Side-chain replacements in a minibinder against exosome component MTR3

The target was vertebrate MTR3, a subunit of the RNA exosome core. Its binding site lay mostly on strands and loops, where nonpolar side chains adjoined several charged ones.

Target sequence: MPGDHRRIRGPEESQPPQLYAADEEEAPGTRDPTRLRPVYARAGLLSQAKGSAYLEAGGTKVLCAVSGPRQAEGGERGGGPAGAGGEAPAALRGRLLCDFRRAPFAGRRRRAPPGGCEERELALALQEALEPAVRLGRYPRAQLEVSALLLEDGGSALAAALTAAALALADAGVEMYDLVVGCGLSLAPGPAPTWLLDPTRLEEERAAAGLTVALMPVLNQVAGLLGSGEGGLTESWAEAVRLGLEGCQRLYPVLQQSLVRAARRRGAAAQP

Starting minibinder, 79 residues: GKSLSALSKEAREAMEEALRRGKEYDDDIDTNPSSPVDALAQILRAAIKAAEAGDEELREAAIVNMMVIVVEFPDNFSQ

The predicted pose of the binder on its target:
């Protein structure tokens, strides 16, 4: 072919990452409080699995996998104590179990001694936010399992895990009322405290308070809220929620595209 | 405990190929990890380098290999 001048990399090519951190190095307090970091989302890359998703949100990287439905025979945990007067049995609708783990090599931020307590709290938050979106009545006597693994913690880890888990559930063909989209927020300290959408790890470490919102975007219904710290007045928390829900709506089209991409891949390989 | 030898031959070969390709970008990548957790860490490093280099084929291969490790060794990454 005629000469290919494109093989010559010009000085305009971006520098290797060794000159700066992989994440934003911007000084705190100068960035747009409503900014969302770049998102890379892929569903269904492991086509043999029931459902899977990989999500990058800025420096945060999460894998999710879905197992089941599996028979919940002897689902002894669902009914409570035997002979206790019999609540409505969990076997009449399915169960959603979530697990959240940090990879041992993920992040260097240690708030407290390592332990299962934080991971269990986040797993419960994940479960509670996903349950309203899953049509569990379609899975009597069955158990669906969601496993989220945080590979890197670049901030907003629970929000990323929620989003990836919802993608993985949708990829698995689980019947859902809607997706779930998560966004994190951090209250930046200072003379005029400001809620920052989609905080980085550094912003979370400096924050006076934090919030993760989960939204079912088509229904426009809150699926979950997890807050921490001292956010001050009720009006401040209300503003944080509003910002987070708007962020979730802004993310939804990207996530929808990832599912359309996965569905097209399936359609091109074989028809249902 | 759980050993990487539990991977199918095909899965192990795919992992080793992804790590070898990743090592071309980062000589510190260990192409012979000793445990599922170590394997996941090395494959993640390959995915990061692939993304930085614009090597989308390797990036997706690394992501698939990470998913295989997590699915095949759930006890190493669950409570």

The binder's second and third helices covered target Leu45, Leu46, Leu63, Phe105, Leu149 and Leu151 and met the charged Arg42, Glu56 and Lys61. All structures and effects came from comparing computed models, and none was measured. Each mutant carried replacements in the binder and was compared with the template, the best design up to that point.

The p.Ser78Asn replacement altered a loop serine that grazed target Arg101. In the prediction, the mutant looked no different overall, and the template was kept. Asn78 brushed target Asp99 instead, apparently trading one marginal contact for another.

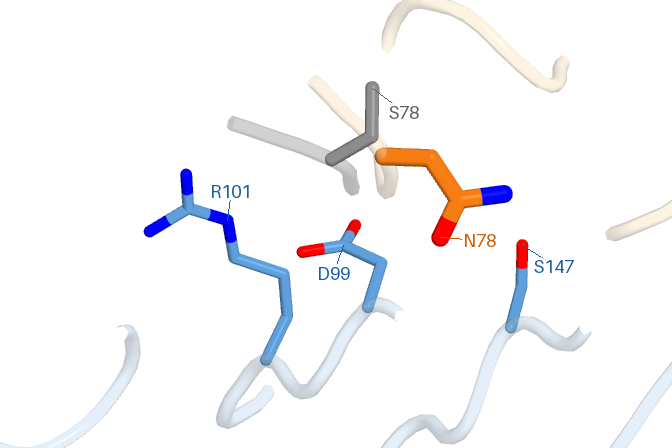
Binder p.Ser78Asn, with the old side chain gray, the new one orange, and target Asp99, Arg101 and Ser147 blue. Here and below, any dashes link polar atoms that lie close in one sampled model; the text counts only contacts that most of the models share.

In p.Arg59Tyr+p.Met67Phe, two helix 3 residues changed. Arg59 had rested on target Tyr40 and formed a salt bridge with target Glu56, while Met67 had touched target Leu46, Ser52, Ala53, Tyr54 and Leu63. The computed verdict was a large loss. The model could not place the mutant reliably. A lost charge pair or a rigid ring replacing flexible methionine could have been responsible.

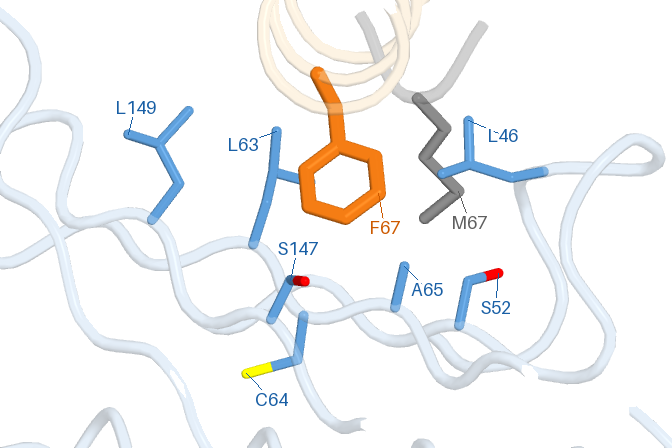
Binder p.Met67Phe among target Leu46, Ser52, Leu63, Cys64, Ala65 and Leu149.

The p.Ala11Lys replacement lengthened a helix 1 residue that had no stable target contact. With it in the binder, predicted affinity rose, and the mutant became the template. Lys11 formed a hydrogen bond with target Gln48, probably because its long side chain reached a polar loop residue that alanine could not.

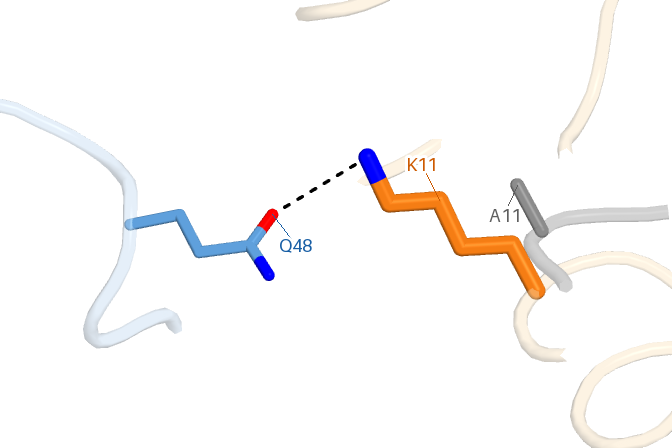
Binder p.Ala11Lys with target Gln48.

In helix 2, p.Ile48Asp replaced an isoleucine lying against target Lys61. Modelled binding rose, and the replacement was carried forward. Asp48 formed a salt bridge with that lysine, and binder Glu60 gained contact with target Leu45. The new charge pair seemingly outweighed any repulsion from target Glu56 and Glu152 nearby.

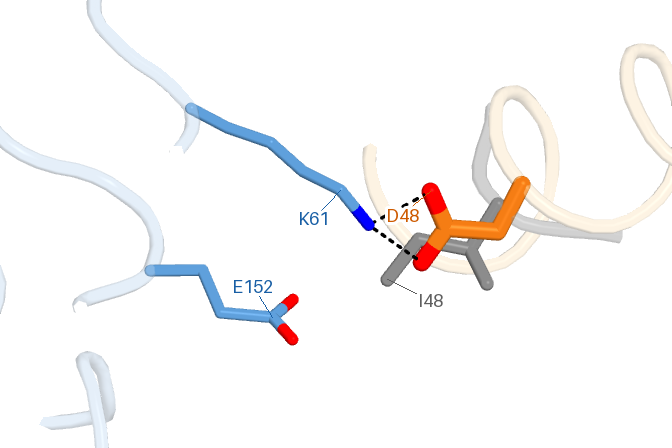
Binder p.Ile48Asp with target Lys61 and Glu152.

The p.Asp48Ala+p.Arg59Leu mutant changed the salt-bridge partners of target Lys61 and Glu56, respectively. Predicted binding worsened greatly. Ala48 only grazed target Lys61, and Leu59 kept just the contact with target Tyr40. The binder's own Glu56 also lost its hydrogen bond and packing with target Tyr40 and its salt bridge to target Arg42. The missing charge pairs were the likely cause, though neither replacement was tested alone.

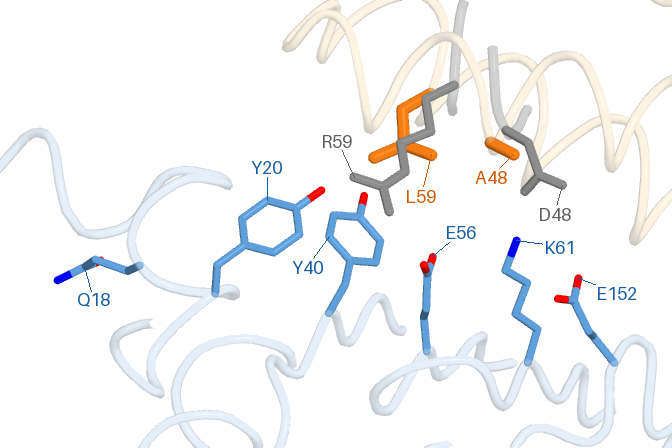
Binder p.Asp48Ala+p.Arg59Leu with target Tyr40, Glu56, Lys61 and Glu152.

The p.Met67Val replacement changed only the methionine lodged among target Leu46, Ser52, Ala53, Tyr54 and Leu63. Introducing it gave much looser predicted binding. Val67 touched target Leu45, Leu46 and Leu63 but none of target residues 52 to 54, and binder Glu56 again lost target Tyr40 and Arg42. Short, branched valine probably could not fill the space that methionine occupied.

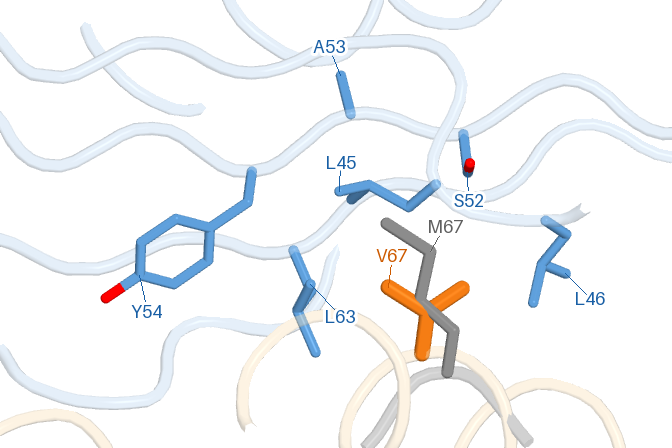
Binder p.Met67Val among target Leu45, Leu46, Ser52, Ala53, Tyr54 and Leu63.

In p.Ala51Trp, the original helix 2 alanine had made no lasting contact with the target. The modelled mutant looked like a step backward. Trp51 found no steady partner either, the binder shifted, and its Glu56 parted from target Tyr40 and Arg42. The bulky ring may have disturbed the fit without adding anything in return.

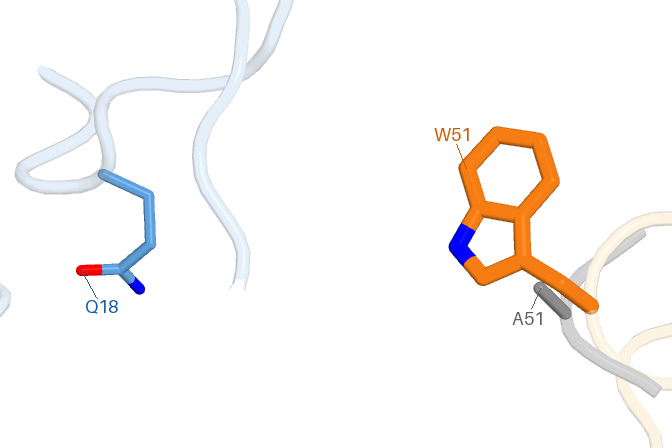
Binder p.Ala51Trp with target Gln18.

The p.Leu40Tyr replacement concerned a helix 2 leucine seated against target Phe105 and Leu151. The prediction returned a large loss. Tyr40 of the binder retained only Leu151, and the binder moved. Its Val37, Ala41 and Leu44 lost target Pro104, Phe105 and Leu151, respectively, although its Leu44 gained target Lys61 and its Val70 gained target Leu63. The larger ring likely did not fit this nonpolar seat.

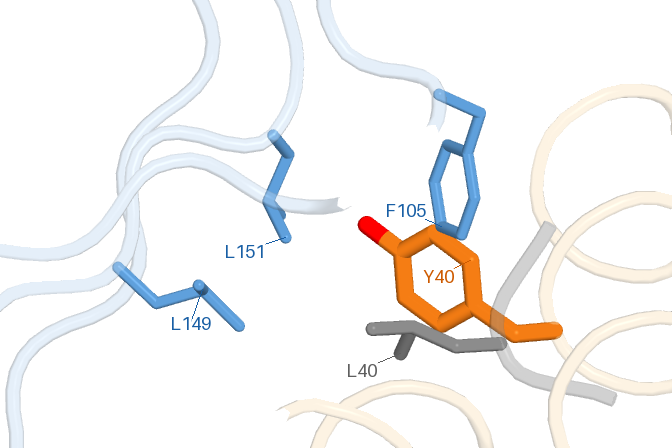
Binder p.Leu40Tyr with target Phe105, Leu149 and Leu151.

The p.Arg59Trp+p.Ile63Tyr mutant replaced the arginine engaging target Tyr40 and Glu56 and an isoleucine touching target Tyr40, Leu45 and Tyr54. With both in the binder, predicted affinity fell sharply. No dependable binding arrangement emerged, so crowding by the rings and loss of the salt bridge remained only possible explanations.

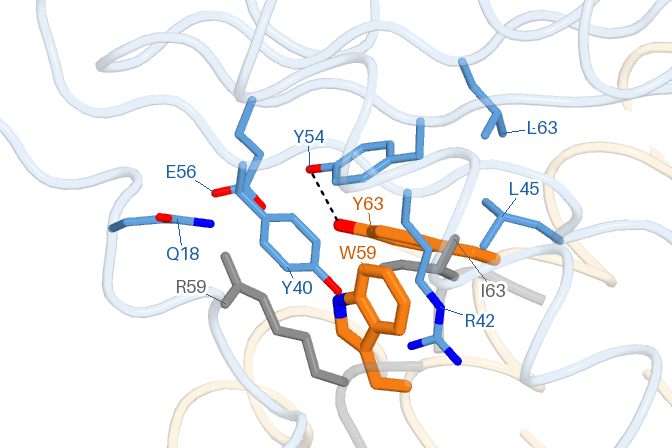
Binder p.Arg59Trp+p.Ile63Tyr with target Tyr40, Arg42, Leu45, Tyr54 and Glu56.

In p.Ala51Arg+p.Gln79Asn, Ala51 had lacked a steady partner and the terminal Gln79 had brushed target Arg101. Computed binding rose, and both replacements entered the template. Arg51 formed a salt bridge with target Glu56 despite the like charge of target Lys61 nearby, while Asn79 still only brushed Arg101. Binder Met67 exchanged target Ala53 and Tyr54 for Cys64 and Ala65, and binder Glu60 left target Leu45. The added charge pair was a plausible reason, but neither replacement was isolated.

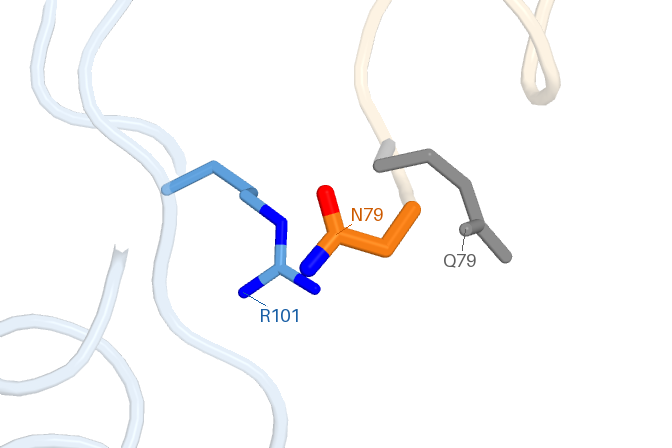
Binder p.Gln79Asn with target Arg101.

The p.Asp26Leu+p.Asn79Leu mutant altered two loop residues, of which only Asn79 had even a faint contact, with target Arg101. Predicted binding was about steady, and the template stood. Neither leucine settled against the target, suggesting that these positions contributed little.

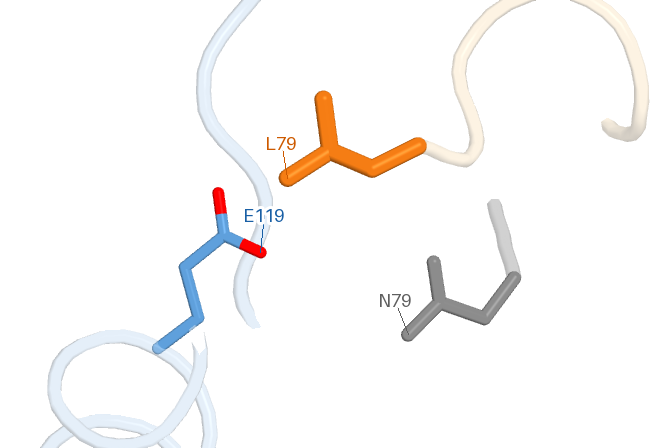
Binder p.Asn79Leu with target Glu119, the old binder superimposed on the new pose.

The p.Ala41Arg replacement changed a helix 2 alanine that touched target Phe105. Introducing it left modelled binding about level, and it was not retained. Arg41 kept the same contact and found no acidic partner, which probably explained the lack of effect.

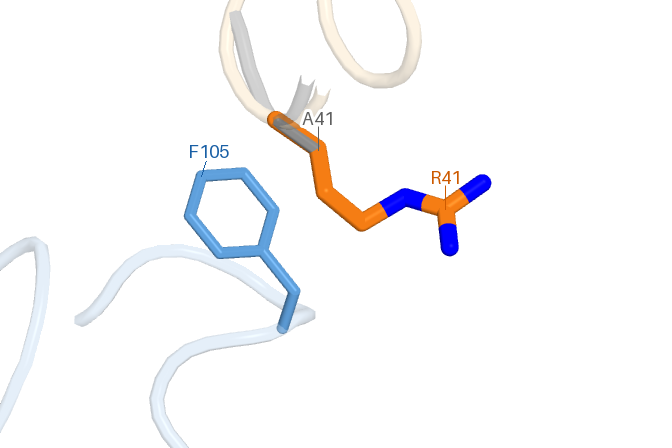
Binder p.Ala41Arg with target Phe105.

In p.Lys49Ser+p.Glu60Gln, Lys49 had no regular target contact, whereas Glu60 had formed salt bridges with target Arg42 and Arg261. The mutant looked about even in the prediction, and the template was unchanged. Ser49 stayed unengaged, and Gln60 lay against target Arg42 and hydrogen-bonded to it, while binder Glu56 lost its bridge to that arginine. The neutral contacts may have compensated, or these salt bridges may have been worth little.

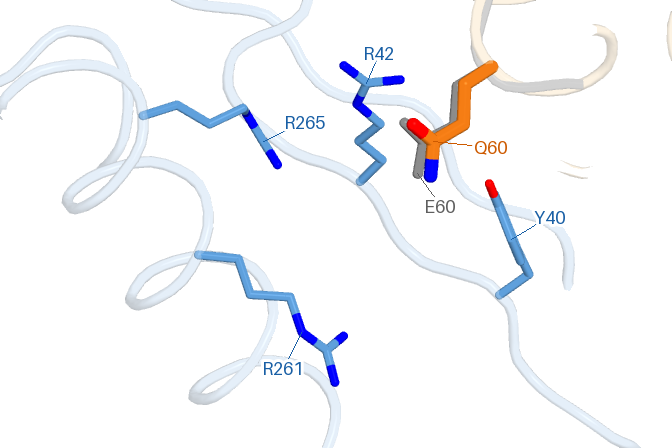
Binder p.Glu60Gln with target Tyr40, Arg42, Arg261 and Arg265.

The p.Arg59Phe+p.Met67Ile mutant replaced the arginine at target Tyr40 and Glu56 and the methionine now among target Leu45, Leu46, Ser52, Leu63, Cys64 and Ala65. The computed result was a heavy loss. Phe59 kept Tyr40 without the salt bridge, and Ile67 reached only the leucines. Binder Arg51 moved away from target Lys61 and onto target Tyr40, which binder Glu56 released. Isoleucine probably shared valine's limited reach, although the lost charge could also have contributed.

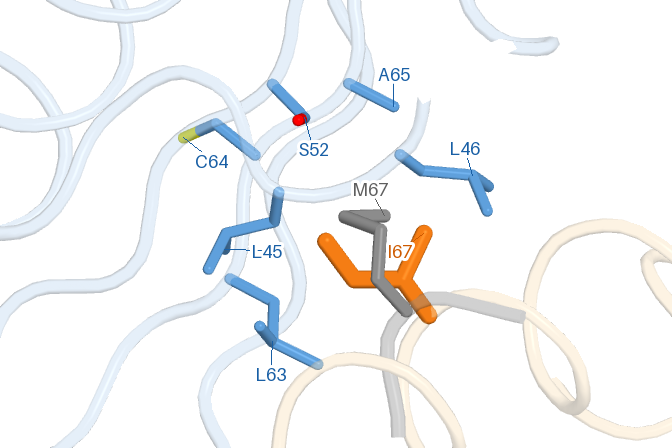
Binder p.Met67Ile among target Leu45, Leu46, Ser52, Leu63, Cys64 and Ala65.

In p.Leu40Phe+p.Asn79Ile, Leu40 had pressed against target Phe105 and Leu151, and Asn79 had skimmed target Arg101. With this pair in place, predicted affinity fell steeply. The binder's position was too uncertain to assign contacts. The earlier tyrosine result suggested that a ring at binder position 40 fitted poorly, but this mutant did not separate the two replacements.

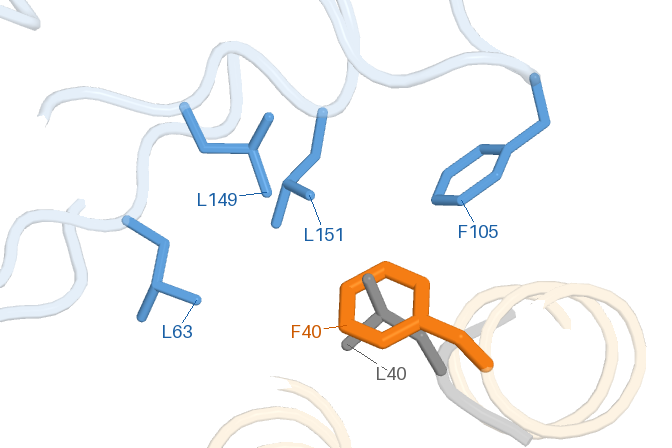
Binder p.Leu40Phe with target Leu63, Phe105, Leu149 and Leu151.

The p.Ala41Arg+p.Asn76Asp mutant changed the alanine beside target Phe105 and a loop asparagine without a stable target contact. Predicted binding stayed roughly level, and neither replacement was kept. Arg41 again touched Phe105 and Asp76 remained unengaged, so neither charge appeared to find a partner.

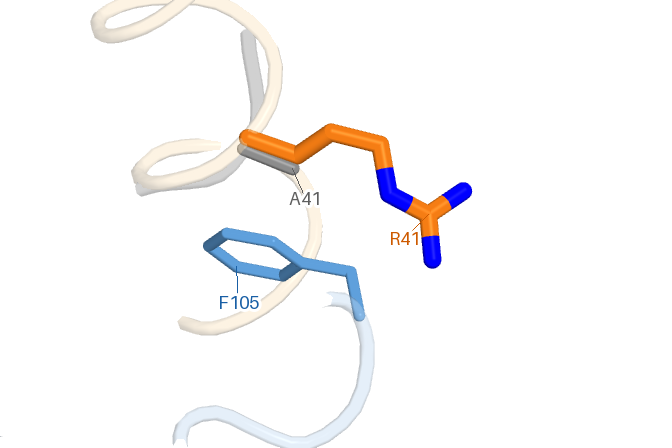
Binder p.Ala41Arg beside target Phe105.

The p.Ala41Glu replacement put an acid in place of the same alanine next to target Phe105. Computed binding was essentially steady, leaving the template as it was. Glu41 preserved the contact. Tolerance of either charge suggested that the base of the side chain met the ring while its tip faced solvent.

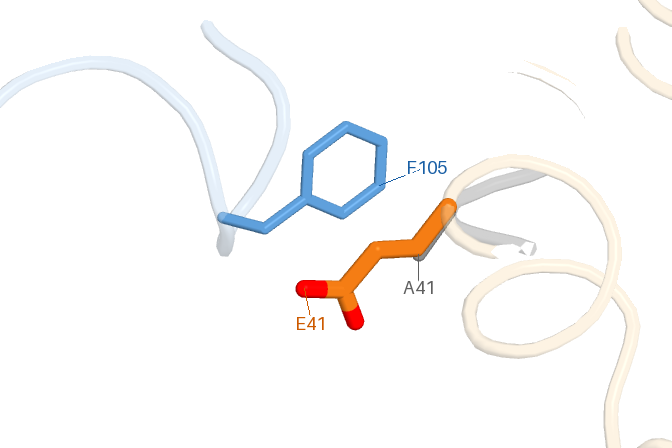
Binder p.Ala41Glu with target Phe105.

The best design overall was p.Ala11Lys+p.Ile48Asp+p.Ala51Arg+p.Gln79Asn. Its predicted binding was far better than that of the starting design, and its interface was modelled with confidence.

Final sequence: GKSLSALSKEKREAMEEALRRGKEYDDDIDTNPSSPVDALAQILRAADKAREAGDEELREAAIVNMMVIVVEFPDNFSN

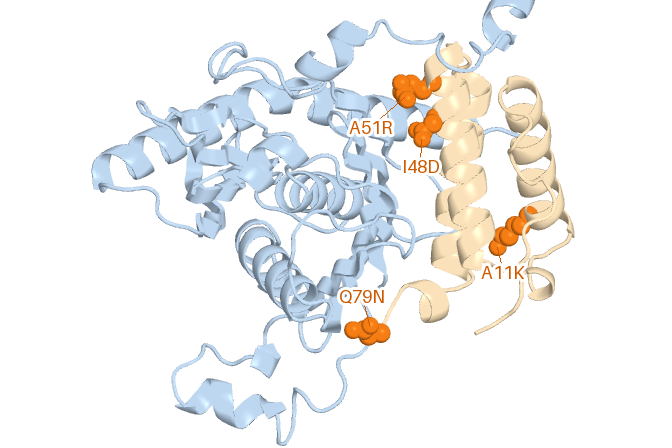
The whole final complex, with the target pale blue, the binder pale orange, and side chains differing from the start as orange spheres.

Taken together, the predictions favored a closely fitted nonpolar core, with binder Leu40 against target Phe105 and Leu151 and the long, unbranched Met67 reaching past target Leu46 and Leu63 to Ser52, Cys64 and Ala65. Binder Val37, Leu44, Ile63, Val64, Met66, Val70, Val71 and Phe77 completed this surface but were not tested individually. Around the core, the models favored polar binder residues with specific target partners: Lys11 for Gln48, Asp48 for Lys61, and Arg51 and Arg59 for Glu56, although support for both arginines came only from double mutants.

The predictions disfavored aromatic rings at binder position 40, short branched side chains at 67 and tryptophan at 51. Every double mutant lacking Arg59 also fared far worse, including those with a ring at 63 or 67. Binder position 41 accepted either charge, position 60 tolerated glutamine alongside Ser49, and replacements at 26, 76 and 78 came with no predicted benefit.